The surface this nanobody covers is a patch of helix, loop and strand on a type II toxin-antitoxin system RelE/ParE family toxin from Streptomycetaceae. The structures, like the changes in binding, are a computational model's predictions rather than observations. Both chains are numbered sequentially, with no antibody numbering scheme.

Target sequence: MYALKYDATIAAVWDSLPPSVSARLSDVLASACTDPFTVTVPYGEDDGIMRMLVLDEVLVVIYLGHQTKTLHIYQIDYLG

Starting nanobody: EVQLVESGGGLVQAGGSLRLSCVASGIRIGIRNMAWYRQPPGNERDWVATIFLLETTYADSVKGRFTVSRDNAKNTLYLQMNSLEPEDTATYYCWDDLRQIWGQGTLVTVSS

At the outset, the binder's CDR1 lies against target Trp14 and Asp15 and reaches Leu4 and Tyr6. CDR2 rests around target Ala30, and CDR3 supplies a salt bridge to Asp15. Every replacement is made in the binder, on the running best.

Round 1 is R32H/L54Y. Binder Arg32 forms a salt bridge with target Asp15, and Leu54 packs on target Met1 and Ala30. Predicted binding improves over the start, and both replacements are kept. His32 hydrogen-bonds to Asp15, Tyr54 retains the packing, and binder Arg28 gains a backbone hydrogen bond to target Trp14. Asp15 apparently does not need a second salt bridge, though neither replacement can be credited alone.

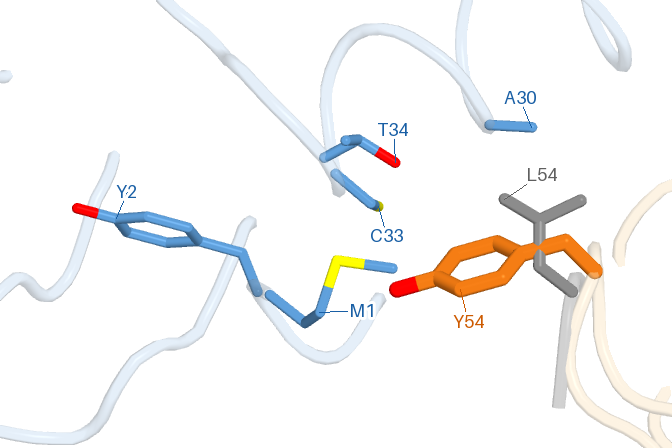
L54Y beside target Met1, Ala30 and Cys33, with the old side chain gray, the new one orange and target residues blue. In every panel, a dashed line is a polar contact in that particular model; the text follows the consensus of the predictions, so the two can differ.

Round 2 is R28I/I31L/R99S. Arg28 packs and hydrogen-bonds along the target between Trp14 and Ser22, Ile31 sits on target Leu4, Tyr6 and Trp14, and Arg99 pairs with target Asp15. The short version: likely much worse binding. No reliable pose emerges, perhaps because two polar anchors disappear together.

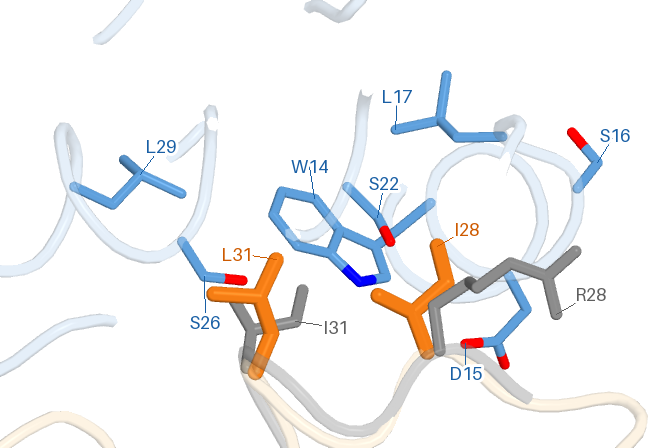
R28I and I31L, laid onto the earlier pose, near target Trp14, Asp15 and Ser22.

Round 3 is L53V/L98V/R99Y. Leu53 packs on target Leu4, Ala30 and Cys33, Leu98 grazes target Tyr6 and Ala11, and Arg99 holds its salt bridge. The interface is plausibly far less stable, and the binder cannot be placed with confidence. Valine has less reach than leucine and tyrosine lacks arginine's charge, so either could matter.

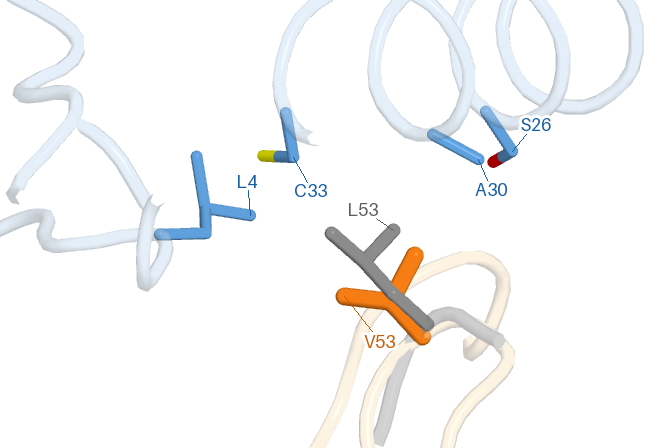
L53V, laid onto the earlier pose, facing target Leu4, Ala30 and Cys33.

Round 4 is R28I/Y54F, changing the arginine beside target Trp14 and Asp15 and the tyrosine on target Met1 and Ala30. Relative to the running best, the pair seems to disfavor complex formation strongly. The pose is uncertain. Isoleucine cannot make Arg28's hydrogen bond to the target's Leu17 backbone, a likelier cost than the lost tyrosine hydroxyl.

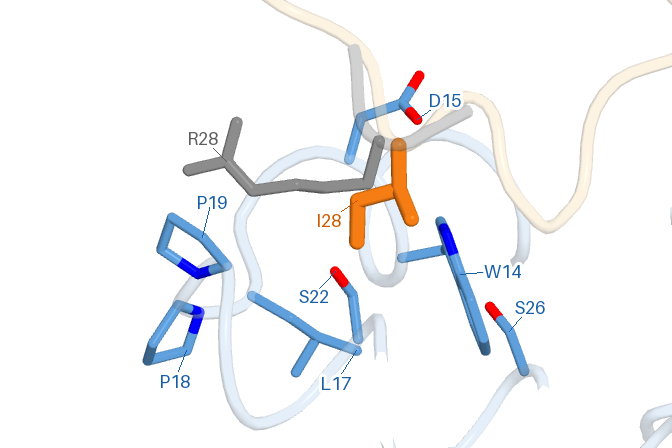
R28I, laid onto the earlier pose, near target Trp14, Leu17 and Ser22.

Round 5 is I27D/R99Y. Both old residues meet target Asp15, Ile27 by packing and Arg99 by charge. Predicted binding deteriorates sharply, with no dependable pose. Adding a carboxylate near Asp15 while removing its positive partner may turn attraction into repulsion.

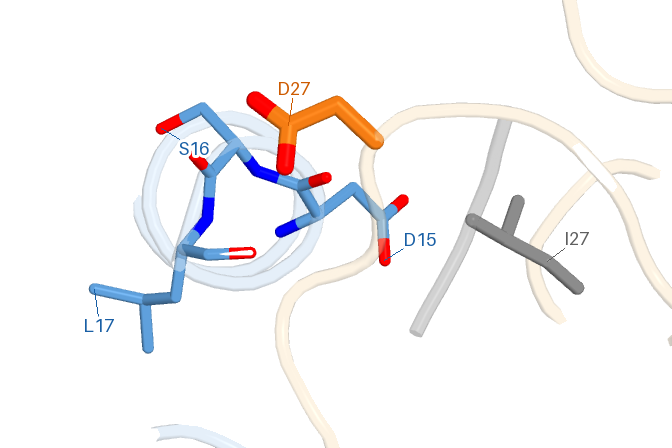
I27D, laid onto the earlier pose, beside target Asp15, Ser16 and Leu17.

Round 6 is F52Y/Y54I. Phe52 packs on target Tyr6, and Tyr54 on target Met1 and Ala30. In short, binding is likely better, and this becomes the running best. Tyr52 has no lasting contact, but Ile54 adds target Cys33 to its partners and binder Leu53 now reaches target Leu29. A compact aliphatic residue may let CDR2 settle closer to the helix, although the two replacements are not separated.

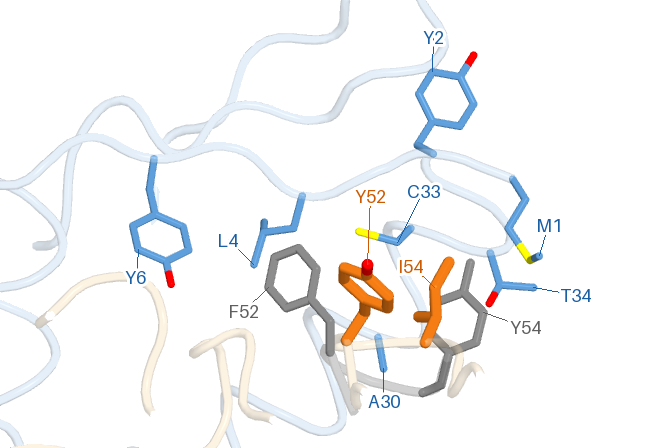
Y54I and F52Y among target Met1, Tyr6, Ala30 and Cys33.

Round 7 is I31L/H32N. Ile31 packs on target Leu4, Tyr6 and Trp14 and makes a backbone hydrogen bond to Tyr6, while His32 bonds to target Asp15. The resulting interface is plausibly much less stable, and no trustworthy pose is found. Leucine branches farther from the backbone and may fit poorly, or asparagine may serve Asp15 less well.

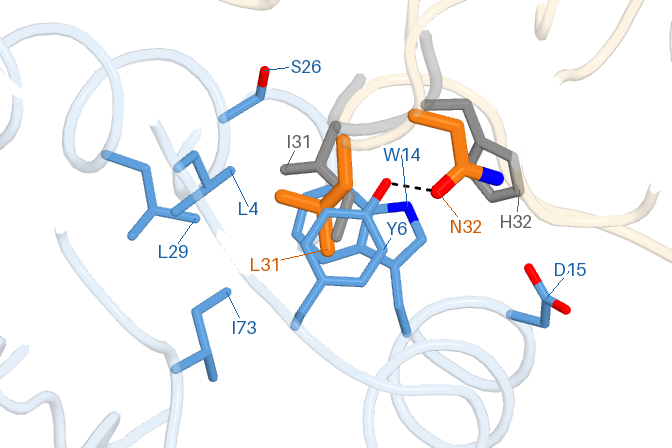
I31L and H32N near target Leu4, Tyr6, Trp14 and Asp15.

Round 8 is I27V/R28S. Ile27 leans on target Asp15, and Arg28 spans target Trp14 to Ser22. These replacements seem to work heavily against complex formation, leaving the binder's placement unclear. Both shorten side chains, and serine, although polar, may not reach the target's Leu17 backbone.

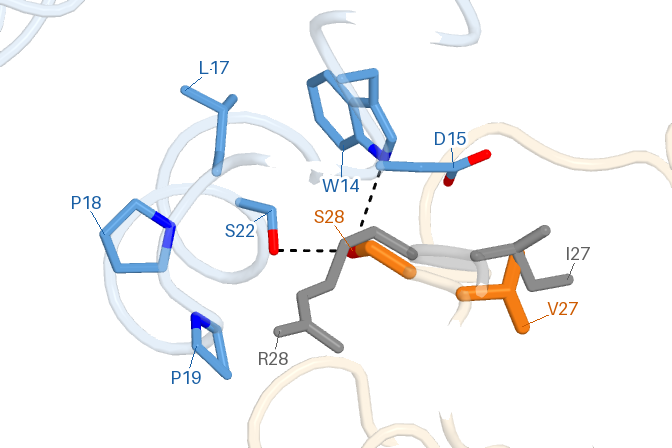
R28S and I27V near target Asp15, Leu17 and Ser22.

Round 9 is R28N/L98R/Q100E. Arg28 packs on target Trp14, Asp15, Pro19 and Ser22, Leu98 only brushes target Tyr6 and Ala11, and Gln100 has no steady partner. Predicted binding improves over the running best, and all three are carried forward. Asn28 gives up Pro19 but keeps the backbone hydrogen bonds, while its amide bonds to Ser22 and to the target backbone at Trp14 and Leu17. Arg98 packs on Tyr6 and Ala11 and bonds to the Tyr6 backbone, and Glu100 stays uninvolved. Either set of new hydrogen bonds could explain the gain, and position 28 evidently need not be charged.

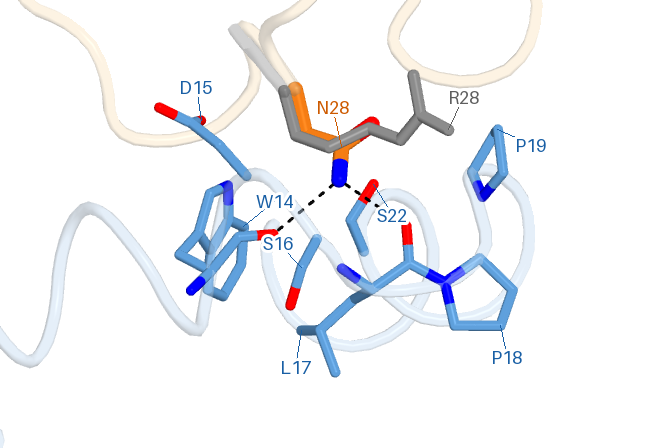
R28N among target Trp14, Asp15, Leu17 and Ser22.

Round 10 is N33D/I54Y. Binder Asn33 has no regular contact, and Ile54 packs on target Met1, Ala30 and Cys33. The upshot is likely much worse binding. Asp33 remains unpaired, Tyr54 keeps only Ala30, and binder Leu53 loses target Leu29. New hydrogen bonds from binder Asn28 and Tyr52 to the target backbone apparently do not repay the looser packing or the added charge.

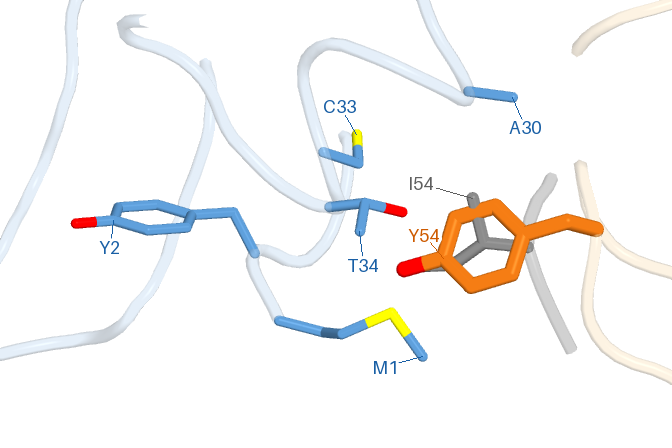
I54Y near target Met1, Ala30 and Cys33.

Round 11 is I54Y/D97E, changing the same isoleucine and an aspartate with no steady contact. The interface is plausibly far less stable. Tyr54 packs on target Met1 and Cys33 and bonds to the target's Tyr2 backbone, but leaves Ala30, while Glu97 finds no partner. The ring may be too bulky to sit where isoleucine does.

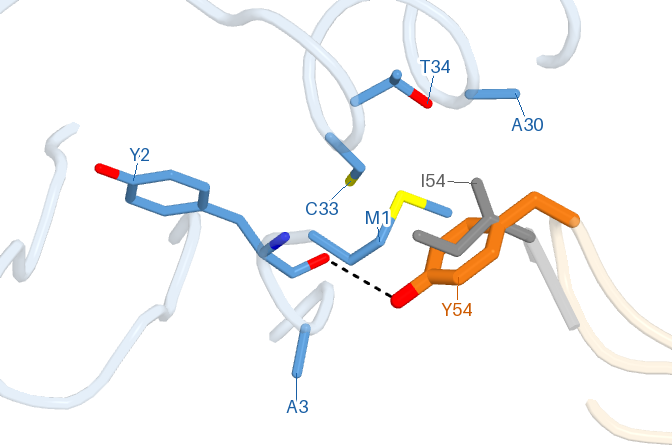
I54Y near target Met1, Tyr2, Ala30 and Cys33.

Round 12 is N33D/I54Y/D97E. Of the old residues, only Ile54 holds steady contacts, around target Ala30. The combination seems to disfavor the complex strongly. Tyr54 touches Ala30 and bonds to target Asp27, and binder Tyr52 bonds to the target's Leu4 backbone, but binder Leu53 loses both Leu29 and Ala30. Again, polar gains appear not to offset lost hydrophobic contact.

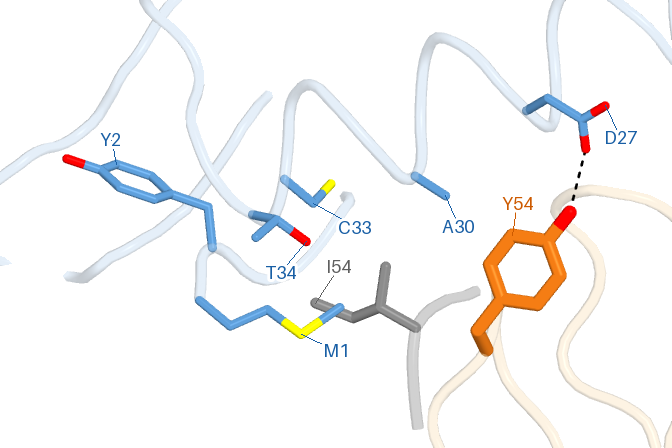
I54Y near target Asp27, Ala30 and Cys33.

Round 13 is G26Y/G30E. Binder Gly26 skims target Asp15, and Gly30 skims target Trp14 and Ser26. Predicted binding falls far below the running best, and no convincing pose appears. These glycines may permit a close approach, or backbone angles, that larger residues cannot.

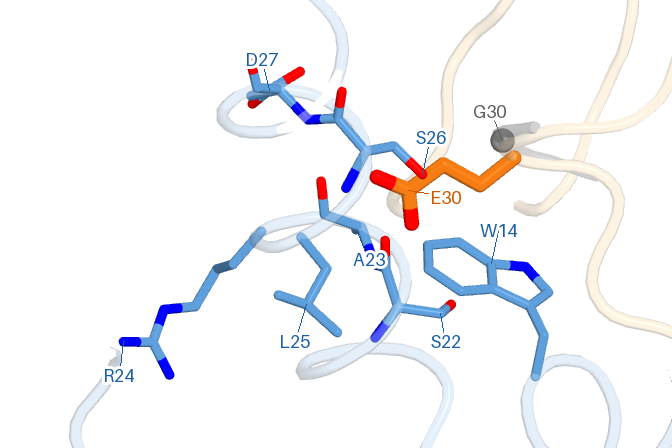
G30E, laid onto the earlier pose, near target Trp14, Ser22 and Ser26.

Round 14 is Y52R/I54Y. Tyr52 has no persistent partner, and Ile54 covers target Met1, Ala30 and Cys33. Put briefly, binding is likely much worse. Arg52 gains no contact, and Tyr54 again trades Ala30 for a hydrogen bond to the target's Tyr2 backbone. Tyrosine was part of an improvement in round 1, so any penalty is probably relative to isoleucine or dependent on its neighbors.

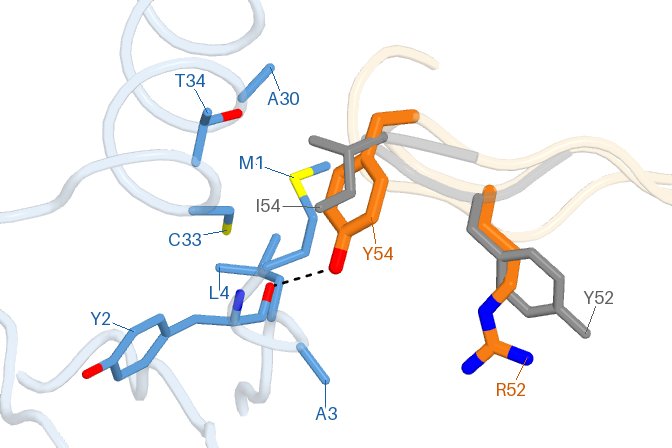
I54Y and Y52R near target Met1, Tyr2, Leu4 and Ala30.

Round 15 is G26I/G30D, at the glycines lying lightly against target Asp15, Trp14 and Ser26. The interface is plausibly much less stable, with no well-defined pose. Different side chains give the same result, suggesting that at least one site lacks room, though an acid at position 30 is also common to both attempts.

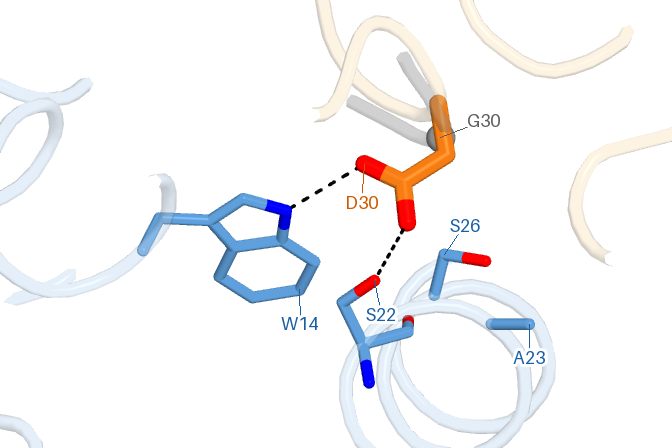
G30D near target Trp14, Ser22 and Ser26.

Round 16 is I27K/L53F/R98L. Ile27 touches target Asp15, Leu53 packs on target Leu4, Leu29 and Ala30, and Arg98 engages target Tyr6 and Ala11. Complex formation seems strongly disfavored, and the pose is unresolved. Leucine at 98 was compatible with a pose earlier, so suspicion falls more on a crowded Phe53 or on Lys27.

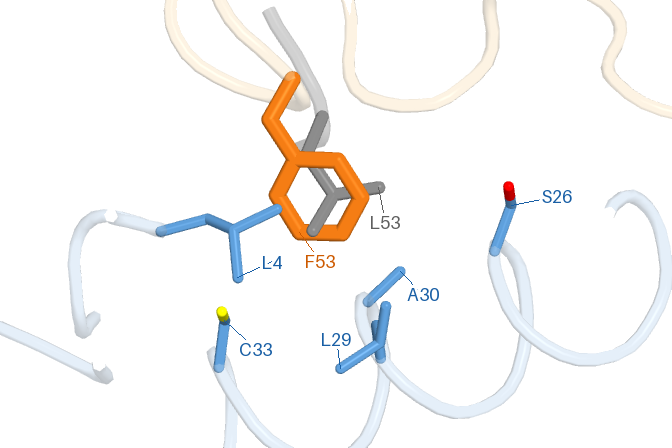
L53F facing target Leu4, Leu29 and Ala30.

Round 17 is I31M/I54V. Ile31 rests on target Leu4, Tyr6 and Trp14, and Ile54 on target Met1, Ala30 and Cys33. Predicted binding deteriorates versus the running best. Met31 keeps the old contacts and extends to target Leu29 and Ile73, while Val54 loses Cys33. The deeper reach brings no net benefit, perhaps because methionine is more flexible or valine leaves a gap.

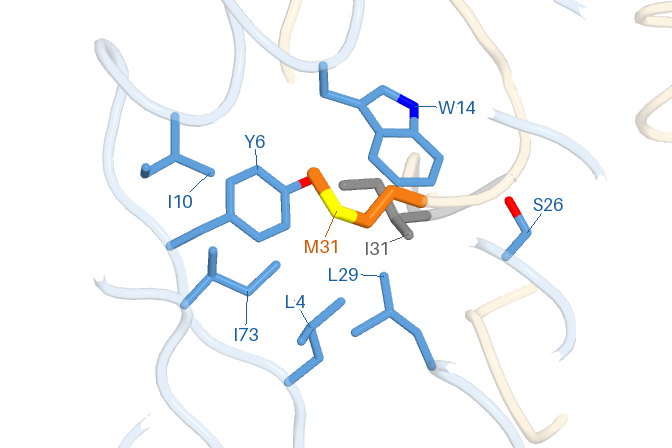
I31M among target Leu4, Tyr6, Trp14, Leu29 and Ile73.

Round 18 is Y52R/I54Y/D97E. Ile54 packs around target Ala30, whereas Tyr52 and Asp97 have no steady contacts. The short answer is likely far worse binding. Tyr54 meets target Met1, Cys33 and the Tyr2 backbone without Ala30, and neither charged residue engages. Tyr54 is the common suspect in these repeated losses, but it is never tested alone.

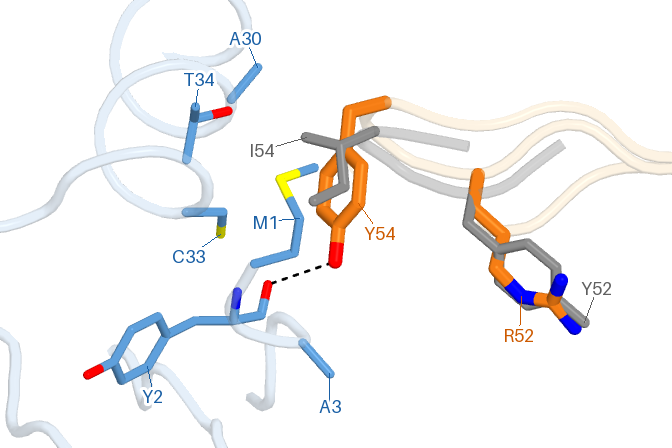
I54Y and Y52R near target Met1, Tyr2, Ala30 and Cys33.

Round 19 is I31L/L53H. Both old residues touch target Leu4, with Ile31 also on target Tyr6 and Trp14, and Leu53 on target Leu29 and Ala30. The interface is plausibly far less stable, and no credible pose results. Histidine brings a polar ring to a nonpolar patch, and leucine may again be the wrong shape at 31.

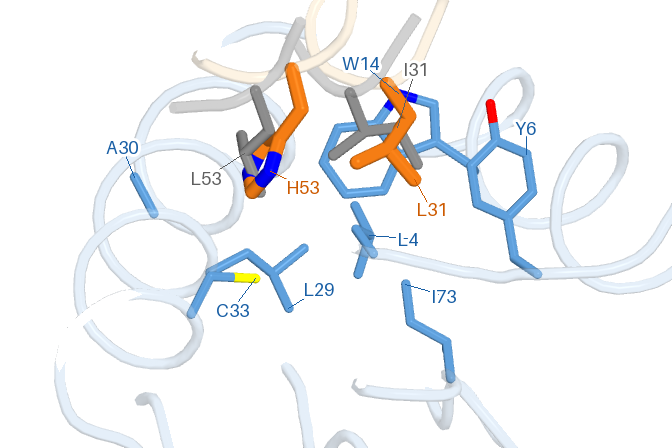
I31L and L53H near target Leu4, Trp14, Leu29 and Ala30.

The best design overall comes from round 9 and carries R28N/R32H/F52Y/L54I/L98R/Q100E. Its interface is modelled with confidence, and it is predicted to bind far better than the start.

Final nanobody: EVQLVESGGGLVQAGGSLRLSCVASGINIGIHNMAWYRQPPGNERDWVATIYLIETTYADSVKGRFTVSRDNAKNTLYLQMNSLEPEDTATYYCWDDRREIWGQGTLVTVSS

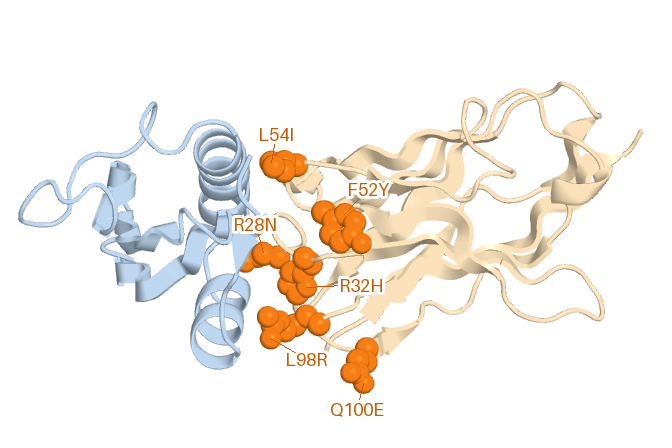
The whole final complex, with the target pale blue, the binder pale orange and the side chains that differ from the start as orange spheres.

The predictions favor a binder that serves a polar site and a hydrophobic one together. Around target Trp14, Asp15, Leu17 and Ser22, they favor a side chain at binder position 28 that can hydrogen-bond to the target backbone, with asparagine in the best design. Ile27, His32 and the positive Arg99 surround target Asp15, and Arg98 reaches the target's Tyr6 backbone. On the hydrophobic side, they favor medium-sized aliphatic residues: Ile31 on target Leu4, Tyr6 and Trp14, Leu53 on target Leu4, Leu29 and Ala30, and Ile54 on target Met1, Ala30 and Cys33.

Because every round changes several residues, the cautions are inferences. The predictions argue against filling the binder's glycines at 26 and 30, placing an acid beside target Asp15, removing Arg99, putting isoleucine or serine at 28, reshaping Ile31 or Leu53, and giving up close packing at 54 for a stray hydrogen bond.